The binder covered a surface of a BMC domain-containing protein from Bacillaceae where a helix lies alongside a strand. The helix presented mostly hydrophobic side chains, together with an aspartate and a lysine, while the strand offered a mixture of polar and nonpolar groups. The binder was an 80-residue helical minibinder. All structures were computed rather than measured, and each reported effect rests on a prediction model's assessment of the interface.

Target sequence: MGLSLGMLEVRGMGTTFVCIDKMVKSAFVEVTRVEQIGSGVITIFIQGELASVQYAIAVGEEVVQSYGQFIASRVIARPYNGLEKLTAQEEKVVKHGEN

Starting binder sequence: QNLSKKQLKLLAKTFFNFLKENPDDKELRKKAFKAFLDTMGDYPEILEVLDLMENEDDVPDYDKDLIKDARKKIEKKRKS

Modelled complex:
Amino acid sequence: MGLSLGMLEVRGMGTTFVCIDKMVKSAFVEVTRVEQIGSGVITIFIQGELASVQYAIAVGEEVVQSYGQFIASRVIARPYNGLEKLTAQEEKVVKHGEN
Amino acid sequence: QNLSKKQLKLLAKTFFNFLKENPDDKELRKKAFKAFLDTMGDYPEILEVLDLMENEDDVPDYDKDLIKDARKKIEKKRKS
Repeated sequence: MGLSLGMLEVRGMGTTFVCIDKMVKSAFVEVTRVEQIGSGVITIFIQGELASVQYAIAVGEEVVQSYGQFIASRVIARPYNGLEKLTAQEEKVVKHGEN
Repeated sequence: QNLSKKQLKLLAKTFFNFLKENPDDKELRKKAFKAFLDTMGDYPEILEVLDLMENEDDVPDYDKDLIKDARKKIEKKRKS
């Protein structure tokens, strides 16, 4: 089971710092990764509870509208993994047999 | 709600890598520096984070110079 993931892709390092500052002050999220792809394109990765991530990404999008060039955003609600879900169910059975 | 020391280190590292990848673009570096100072530079823990980064093993001299420059600018801004 993982936290939900947010990704915000923008152009501009200055825009990136302003976005990050605003997002973390607006919601309980953690910046986990910042990728510089080249040509000034930067992807910001955040994690947290779904509602917090959704809100933070919306805040970040709003900042970009004012400061720079928005490229893309995405929210992955608790990154689902069929294997993780099966493993969690097996773990639950094991923990319950320990259960 | 606030950036942790770990997150501040990540962002400072990102900033310094950006400067290193853009050594000759004076305007771009100036804008990036201003944004860094206006955001990350206001976090109380940033100076400690920069000190820890400077004292890590095998830090290149160029990176140390960037760290020292950032610290000087933060300190100057805070005196203003």

In the starting model, binder L3 lay against target I20 and V24. The binder's first helix reached the target strand through Q7, L10 and T14, and the target helix through L11, T14, F15 and F18. Its second helix placed A32, A35, F36 and T39 along the target helix, and Y43, in the following loop, formed a hydrogen bond with target D21.

Round 1 tested A70G in the binder's fourth helix, where the alanine had no stable contact with the target. The variant was predicted to be less able to bind and was discarded. The glycine made no contact either. Binder L11 gained target F17, but T14 lost target M13, and the hydrogen bonds from the T14 backbone to target Q36 and from Y43 to target D21 disappeared. Glycine tends to destabilize helices, so the effect may have passed through the fold.

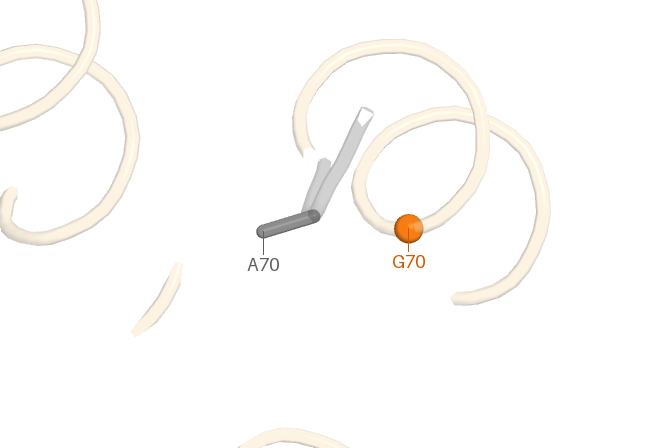
Binder A70G, with the earlier binder laid onto the new pose, the old residue in gray and the new in orange; target residues, blue in other close-ups, are too distant to be drawn. Here and below, any dashes link polar atoms that lie close in one sampled model; a bond that most other predictions lack is treated as absent in the text.

Round 2 introduced K34R at a second-helix position that did not consistently touch the target. In the model, this variant engaged the target less strongly than the starting design did, and it was dropped. The arginine also stayed off the interface. Binder L11 gained target F17 and V34, and T14 exchanged its hydrogen bond to target Q36 for one to the V34 backbone, while T14 and A35 lost target M13 and G14, respectively. These shifts did not clearly explain the cost of so conservative a mutation.

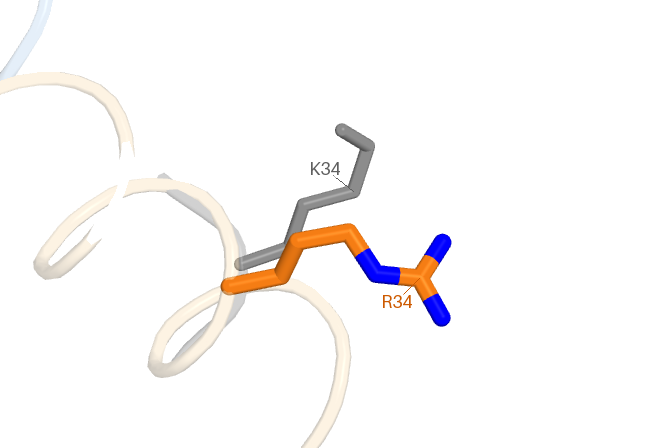
Binder K34R, with no target residue near enough to be drawn.

Round 3 combined Q1M and L3S in the binder's N-terminal loop. Q1 had only grazed target V24, K25, A27 and F28, whereas L3 had rested against I20 and V24. The pair brought a large decline in predicted binding and was rejected. The variant could not be placed on the target with confidence. Replacing leucine with a small polar residue plausibly removed a hydrophobic anchor, although neither mutation was tested alone.

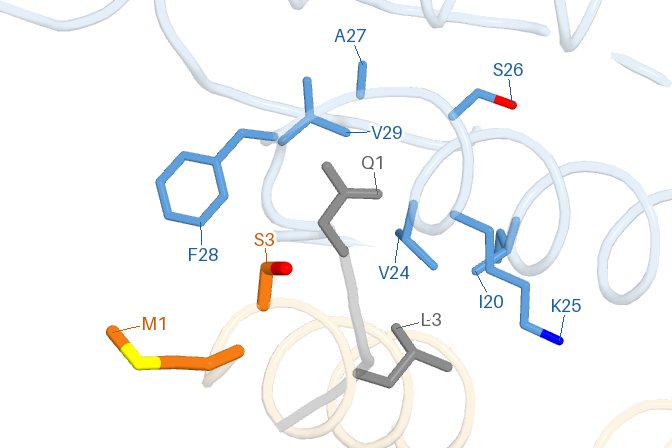
Binder Q1M and L3S, laid onto the earlier design's pose, with target I20 and V24 to V29.

Round 4 paired Q7I with F15V. Binder Q7 had touched target E30 and formed a hydrogen bond with the V31 backbone, and binder F15 had lain against target F17. With both mutations in place, computed affinity fell sharply, so the starting design was kept. I7 contacted target V31 and V15 contacted target M13 and F17, while binder L10 and A35 lost target R33 and G14, among other shifts. The isoleucine side chain cannot form hydrogen bonds, and valine offers less surface than an aromatic ring, so either mutation could have contributed.

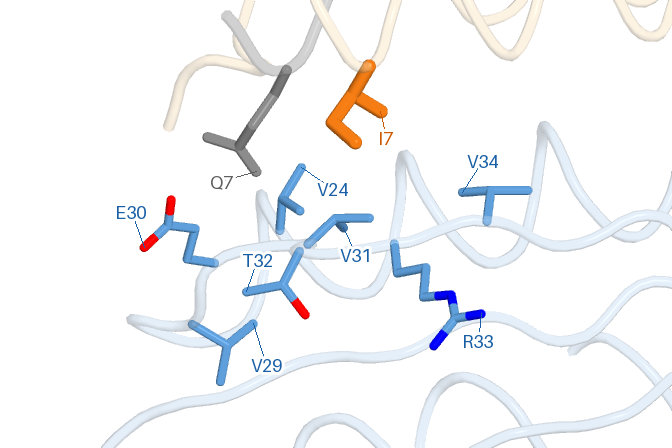
Binder Q7I, with target V24 and V29 to V34.

Round 5 tested F18D, replacing a binder ring that had rested on target M13. The mutation was expected to leave the binder less able to bind and was not retained. D18 still touched M13 and formed a hydrogen bond with target Q36, which lost its bond to the binder's T14 backbone. The new polar contact probably did not repay the cost of putting a small, charged group beside a hydrophobic methionine.

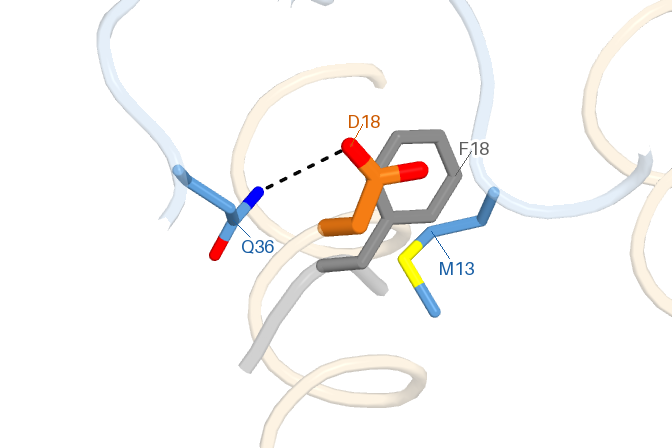
Binder F18D, with target M13 and Q36.

Round 6 introduced L11A, shortening a binder side chain that had met target I20. The modelled variant engaged the target far less strongly than the starting design did and was discarded. A11 no longer reached I20 and merely brushed target F17, and binder Q7 lost its hydrogen bond to the target V31 backbone. Alanine was probably too small to fill this hydrophobic part of the interface.

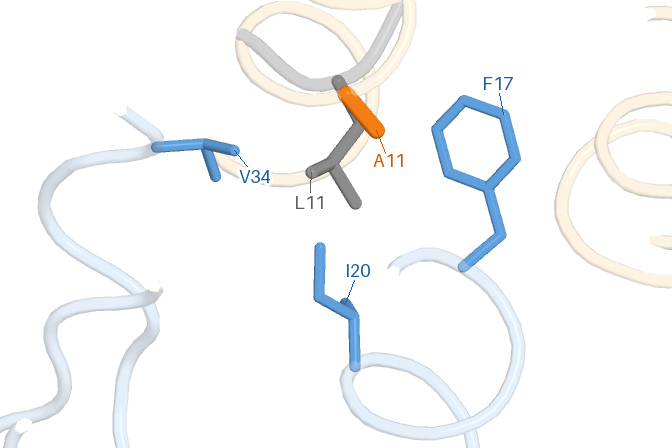
Binder L11A, with target F17, I20 and V34.

Round 7 combined F15W and F18Y, whose original rings had contacted target F17 and M13, respectively. Introducing them produced a steep decline in predicted binding, and the starting design remained the best so far. W15 made only marginal contact with F17, whereas Y18 lay against target M13 and Q36. The hydrogen bond from binder T14 to Q36 was again lost. A poor fit of the bulky tryptophan was one plausible cause, but a cost from the tyrosine could not be excluded.

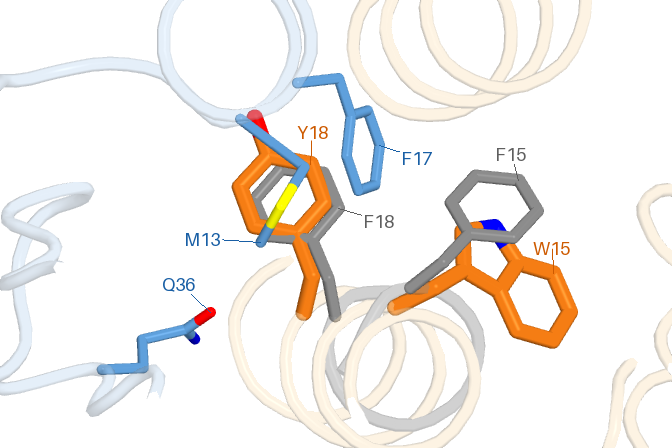
Binder F15W and F18Y, with target M13, F17 and Q36.

Round 8 paired Q1N with D51L. Binder Q1 had lightly touched the target around V24 to F28, and D51, in the third helix, had no stable target contact. When both were put into the binder, predicted affinity rose, and this became the best design so far. Neither new residue held a contact with the target, and the T14 backbone bond to target Q36 was lost, so the contacts did not explain the gain. Leucine favors helices more than aspartate does and may have steadied the fold, but the two mutations were not separated.

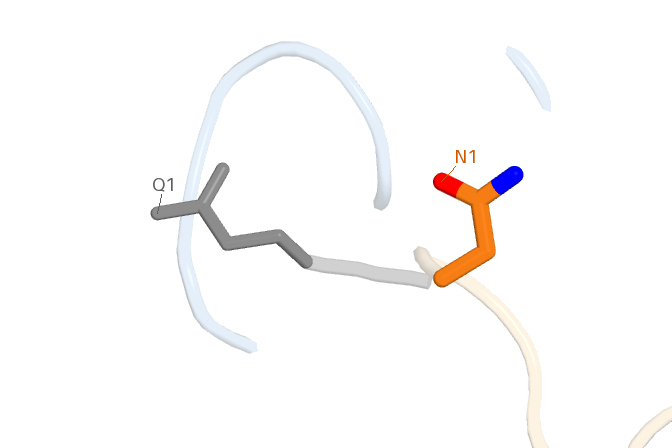
Binder Q1N, with the earlier binder laid onto the new pose and no target residue near enough to be drawn.

Round 9 added L10I and F18W to that design, in which binder L10 touched target R33 and binder F18 touched target M13 and Q36. The variant was predicted to be about as able to bind as its parent and was not adopted. I10 only skimmed target V31, T32 and V34. W18 kept both partners of the old ring, while binder F15 gained target M13 and binder M40 gained target F17. Looser packing on the strand may have offset better packing on the helix.

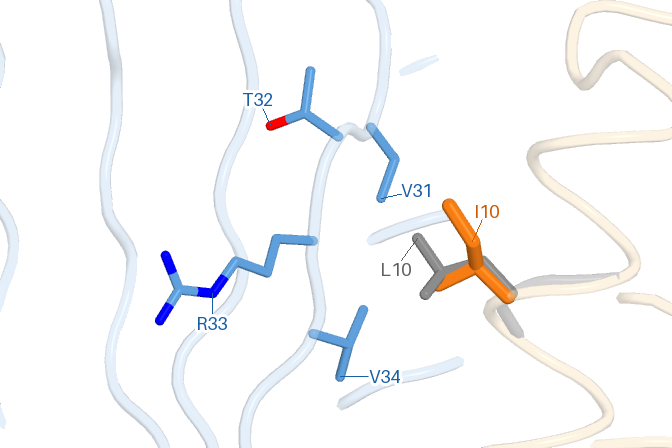
Binder L10I, with target V31, T32, R33 and V34.

Round 10 tested F18W alone, again replacing the ring beside target M13 and Q36. This variant was computed to engage the target more strongly than the best design so far, and F18W was carried forward with Q1N and D51L. W18 contacted the same two residues, and binder M40 gained target F17. The broad indole ring probably covered the methionine more fully, consistent with the poorer result for aspartate here. The comparison also suggested that L10I had masked this benefit in round 9.

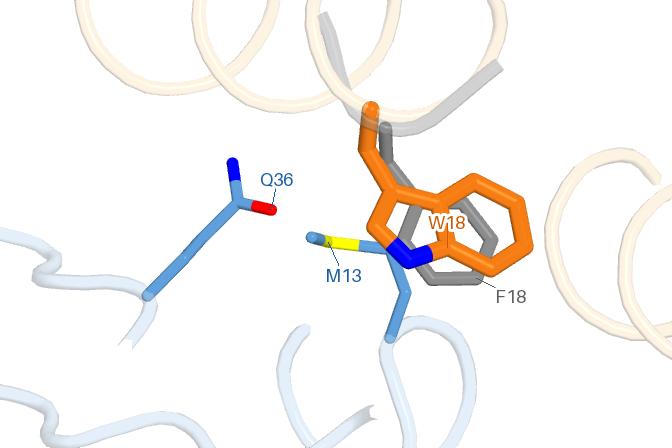
Binder F18W, with target M13 and Q36.

Round 11 introduced A32V in the second helix, where the alanine touched target M13. The result was no appreciable shift in predicted binding, and alanine was kept. V32 also contacted M13. At the binder's N terminus, N1 gained target F28, while N2 lost the contacts it had been making with target V24 and K25. The site appeared to accommodate a slightly larger nonpolar group without benefiting from it.

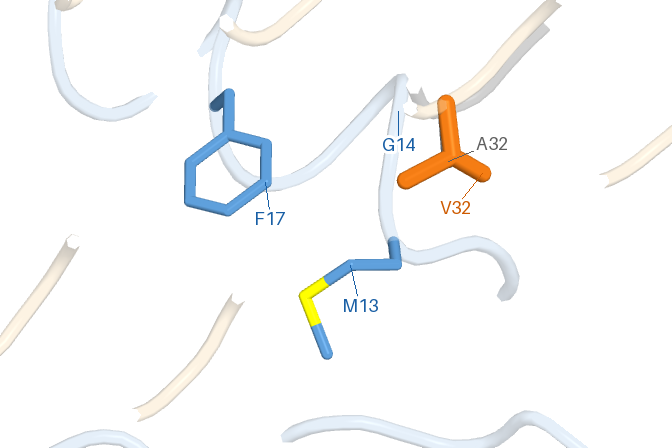
Binder A32V, with target M13, G14 and F17.

Round 12 combined L10I and L11V. In the best design so far, binder L10 only grazed target V31, T32 and R33, and L11 lay against target I20. With this pair, computed affinity held roughly steady, and neither mutation was retained. I10 settled against target T32, R33 and V34, and V11 against target F17 and I20. Binder T14 gained a hydrogen bond to the target V34 backbone, but N2 lost its contacts. Unlike alanine, valine still reached I20, which may explain why it was tolerated in this pairing.

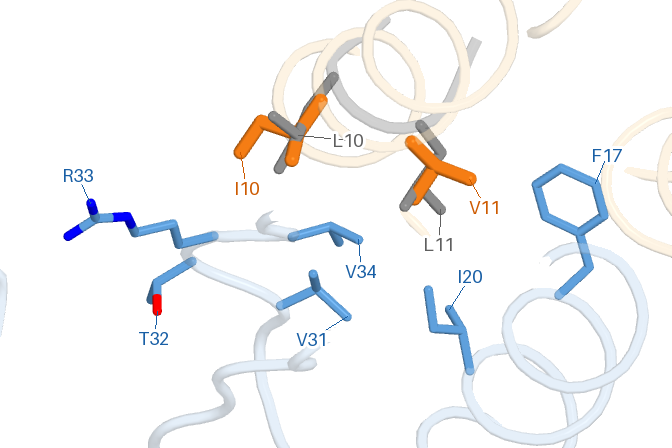
Binder L10I and L11V, with target F17, I20 and V31 to V34.

Round 13 tested N2S. The binder asparagine had touched target V24 and K25 and formed a hydrogen bond with the V24 backbone. The mutation was expected to leave the binder about as able to bind as before, and it was not carried forward. S2 kept only a glancing contact with V24, suggesting that the asparagine's interactions at this edge of the interface contributed little.

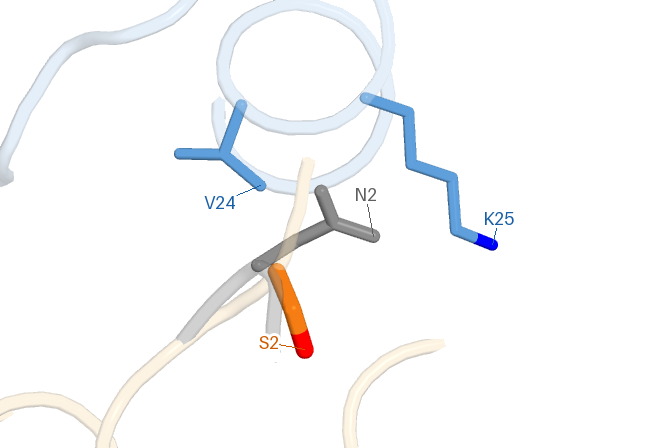
Binder N2S, with target V24 and K25.

Round 14 introduced T14L, where the binder threonine had contacted target M13 and V34. In the model, the variant engaged the target less strongly than the best design so far did, and it was rejected. L14 kept both partners, and binder L10 and L11 gained target V34. However, binder N2, Q7 and W18 lost target K25, E30 and Q36, respectively. The larger side chain may have crowded the site and shifted the first helix.

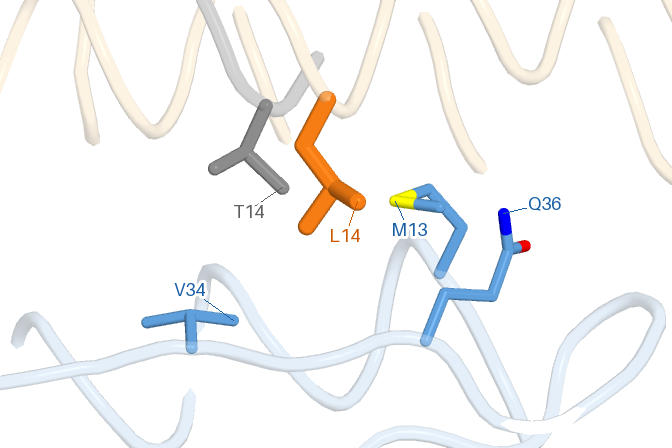
Binder T14L, with target M13, V34 and Q36.

Round 15 paired L11V with T14A, altering the binder residues that met target I20 and target M13 and V34, respectively. Introducing both gave essentially no shift in predicted binding, so the best design was unchanged. V11 contacted target F17 and I20. A14 lost M13 but kept V34 and formed a hydrogen bond to target Q36 through its backbone, while binder N2 again lost its contacts. At least alongside L11V, position 14 seemed to accept a smaller side chain.

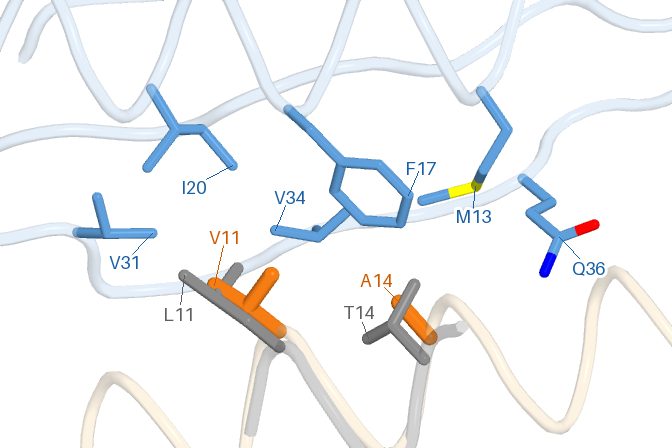
Binder L11V and T14A, with target M13, F17, I20, V31, V34 and Q36.

Round 16 tested Y43T, replacing the binder loop tyrosine that formed a hydrogen bond with target D21. Predicted affinity fell steeply with this mutation, and the tyrosine was kept. T43 made no stable target contact, and N2 lost target V24 and K25. New contacts from binder N1 to the target A27 backbone and from binder E21 to target Q36 did not compensate. Threonine also carries a hydroxyl but was probably too short to bring it to the aspartate.

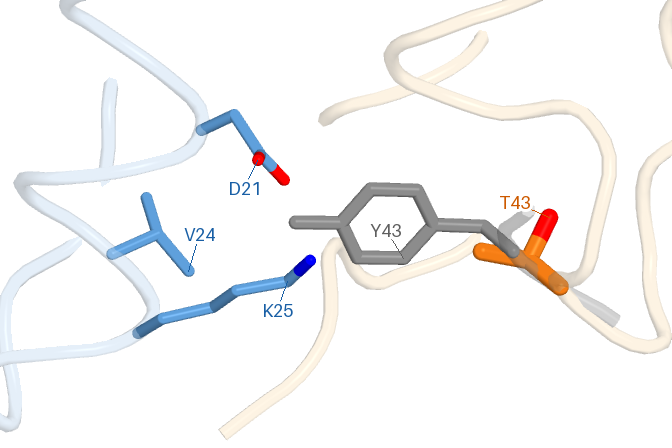
Binder Y43T, with target D21, V24 and K25.

The best design overall was that of round 10, which carried Q1N, F18W and D51L. It was predicted to bind better than the starting design, and its interface was modelled with confidence.

Final binder sequence: NNLSKKQLKLLAKTFFNWLKENPDDKELRKKAFKAFLDTMGDYPEILEVLLLMENEDDVPDYDKDLIKDARKKIEKKRKS

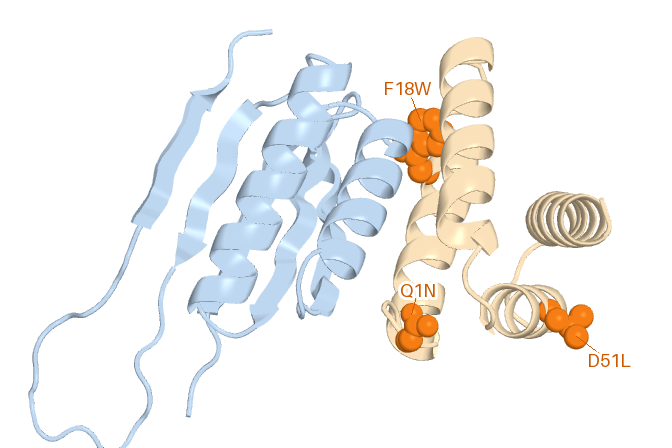
The final complex, with the target in pale blue, the binder in pale orange and the side chains introduced by Q1N, F18W and D51L as orange spheres.

Taken together, the predictions favored a binder that covered the target's hydrophobic M13, F17, I20 and V24 and added polar contacts with sufficient reach. They favored a large aromatic residue at binder position 18, preferably tryptophan, against target M13 and Q36. They also favored an aliphatic residue at position 11 long enough to meet target I20, a small residue at position 14, and tyrosine at position 43 to bond with target D21. Evidence from paired mutations, and therefore less certain, supported keeping binder L3 against target I20 and V24, Q7 at the target V31 backbone, and F15 against target F17. Binder positions 2 and 32 tolerated modest changes, whereas A35, F36, T39 and M40 contacted the target helix but were never varied. The changes to avoid, by these predictions, were aspartate at position 18, alanine at position 11, added bulk at position 14 and a short side chain at position 43. Positions off the interface were not automatically safe to change, since A70G and K34R each lowered predicted binding.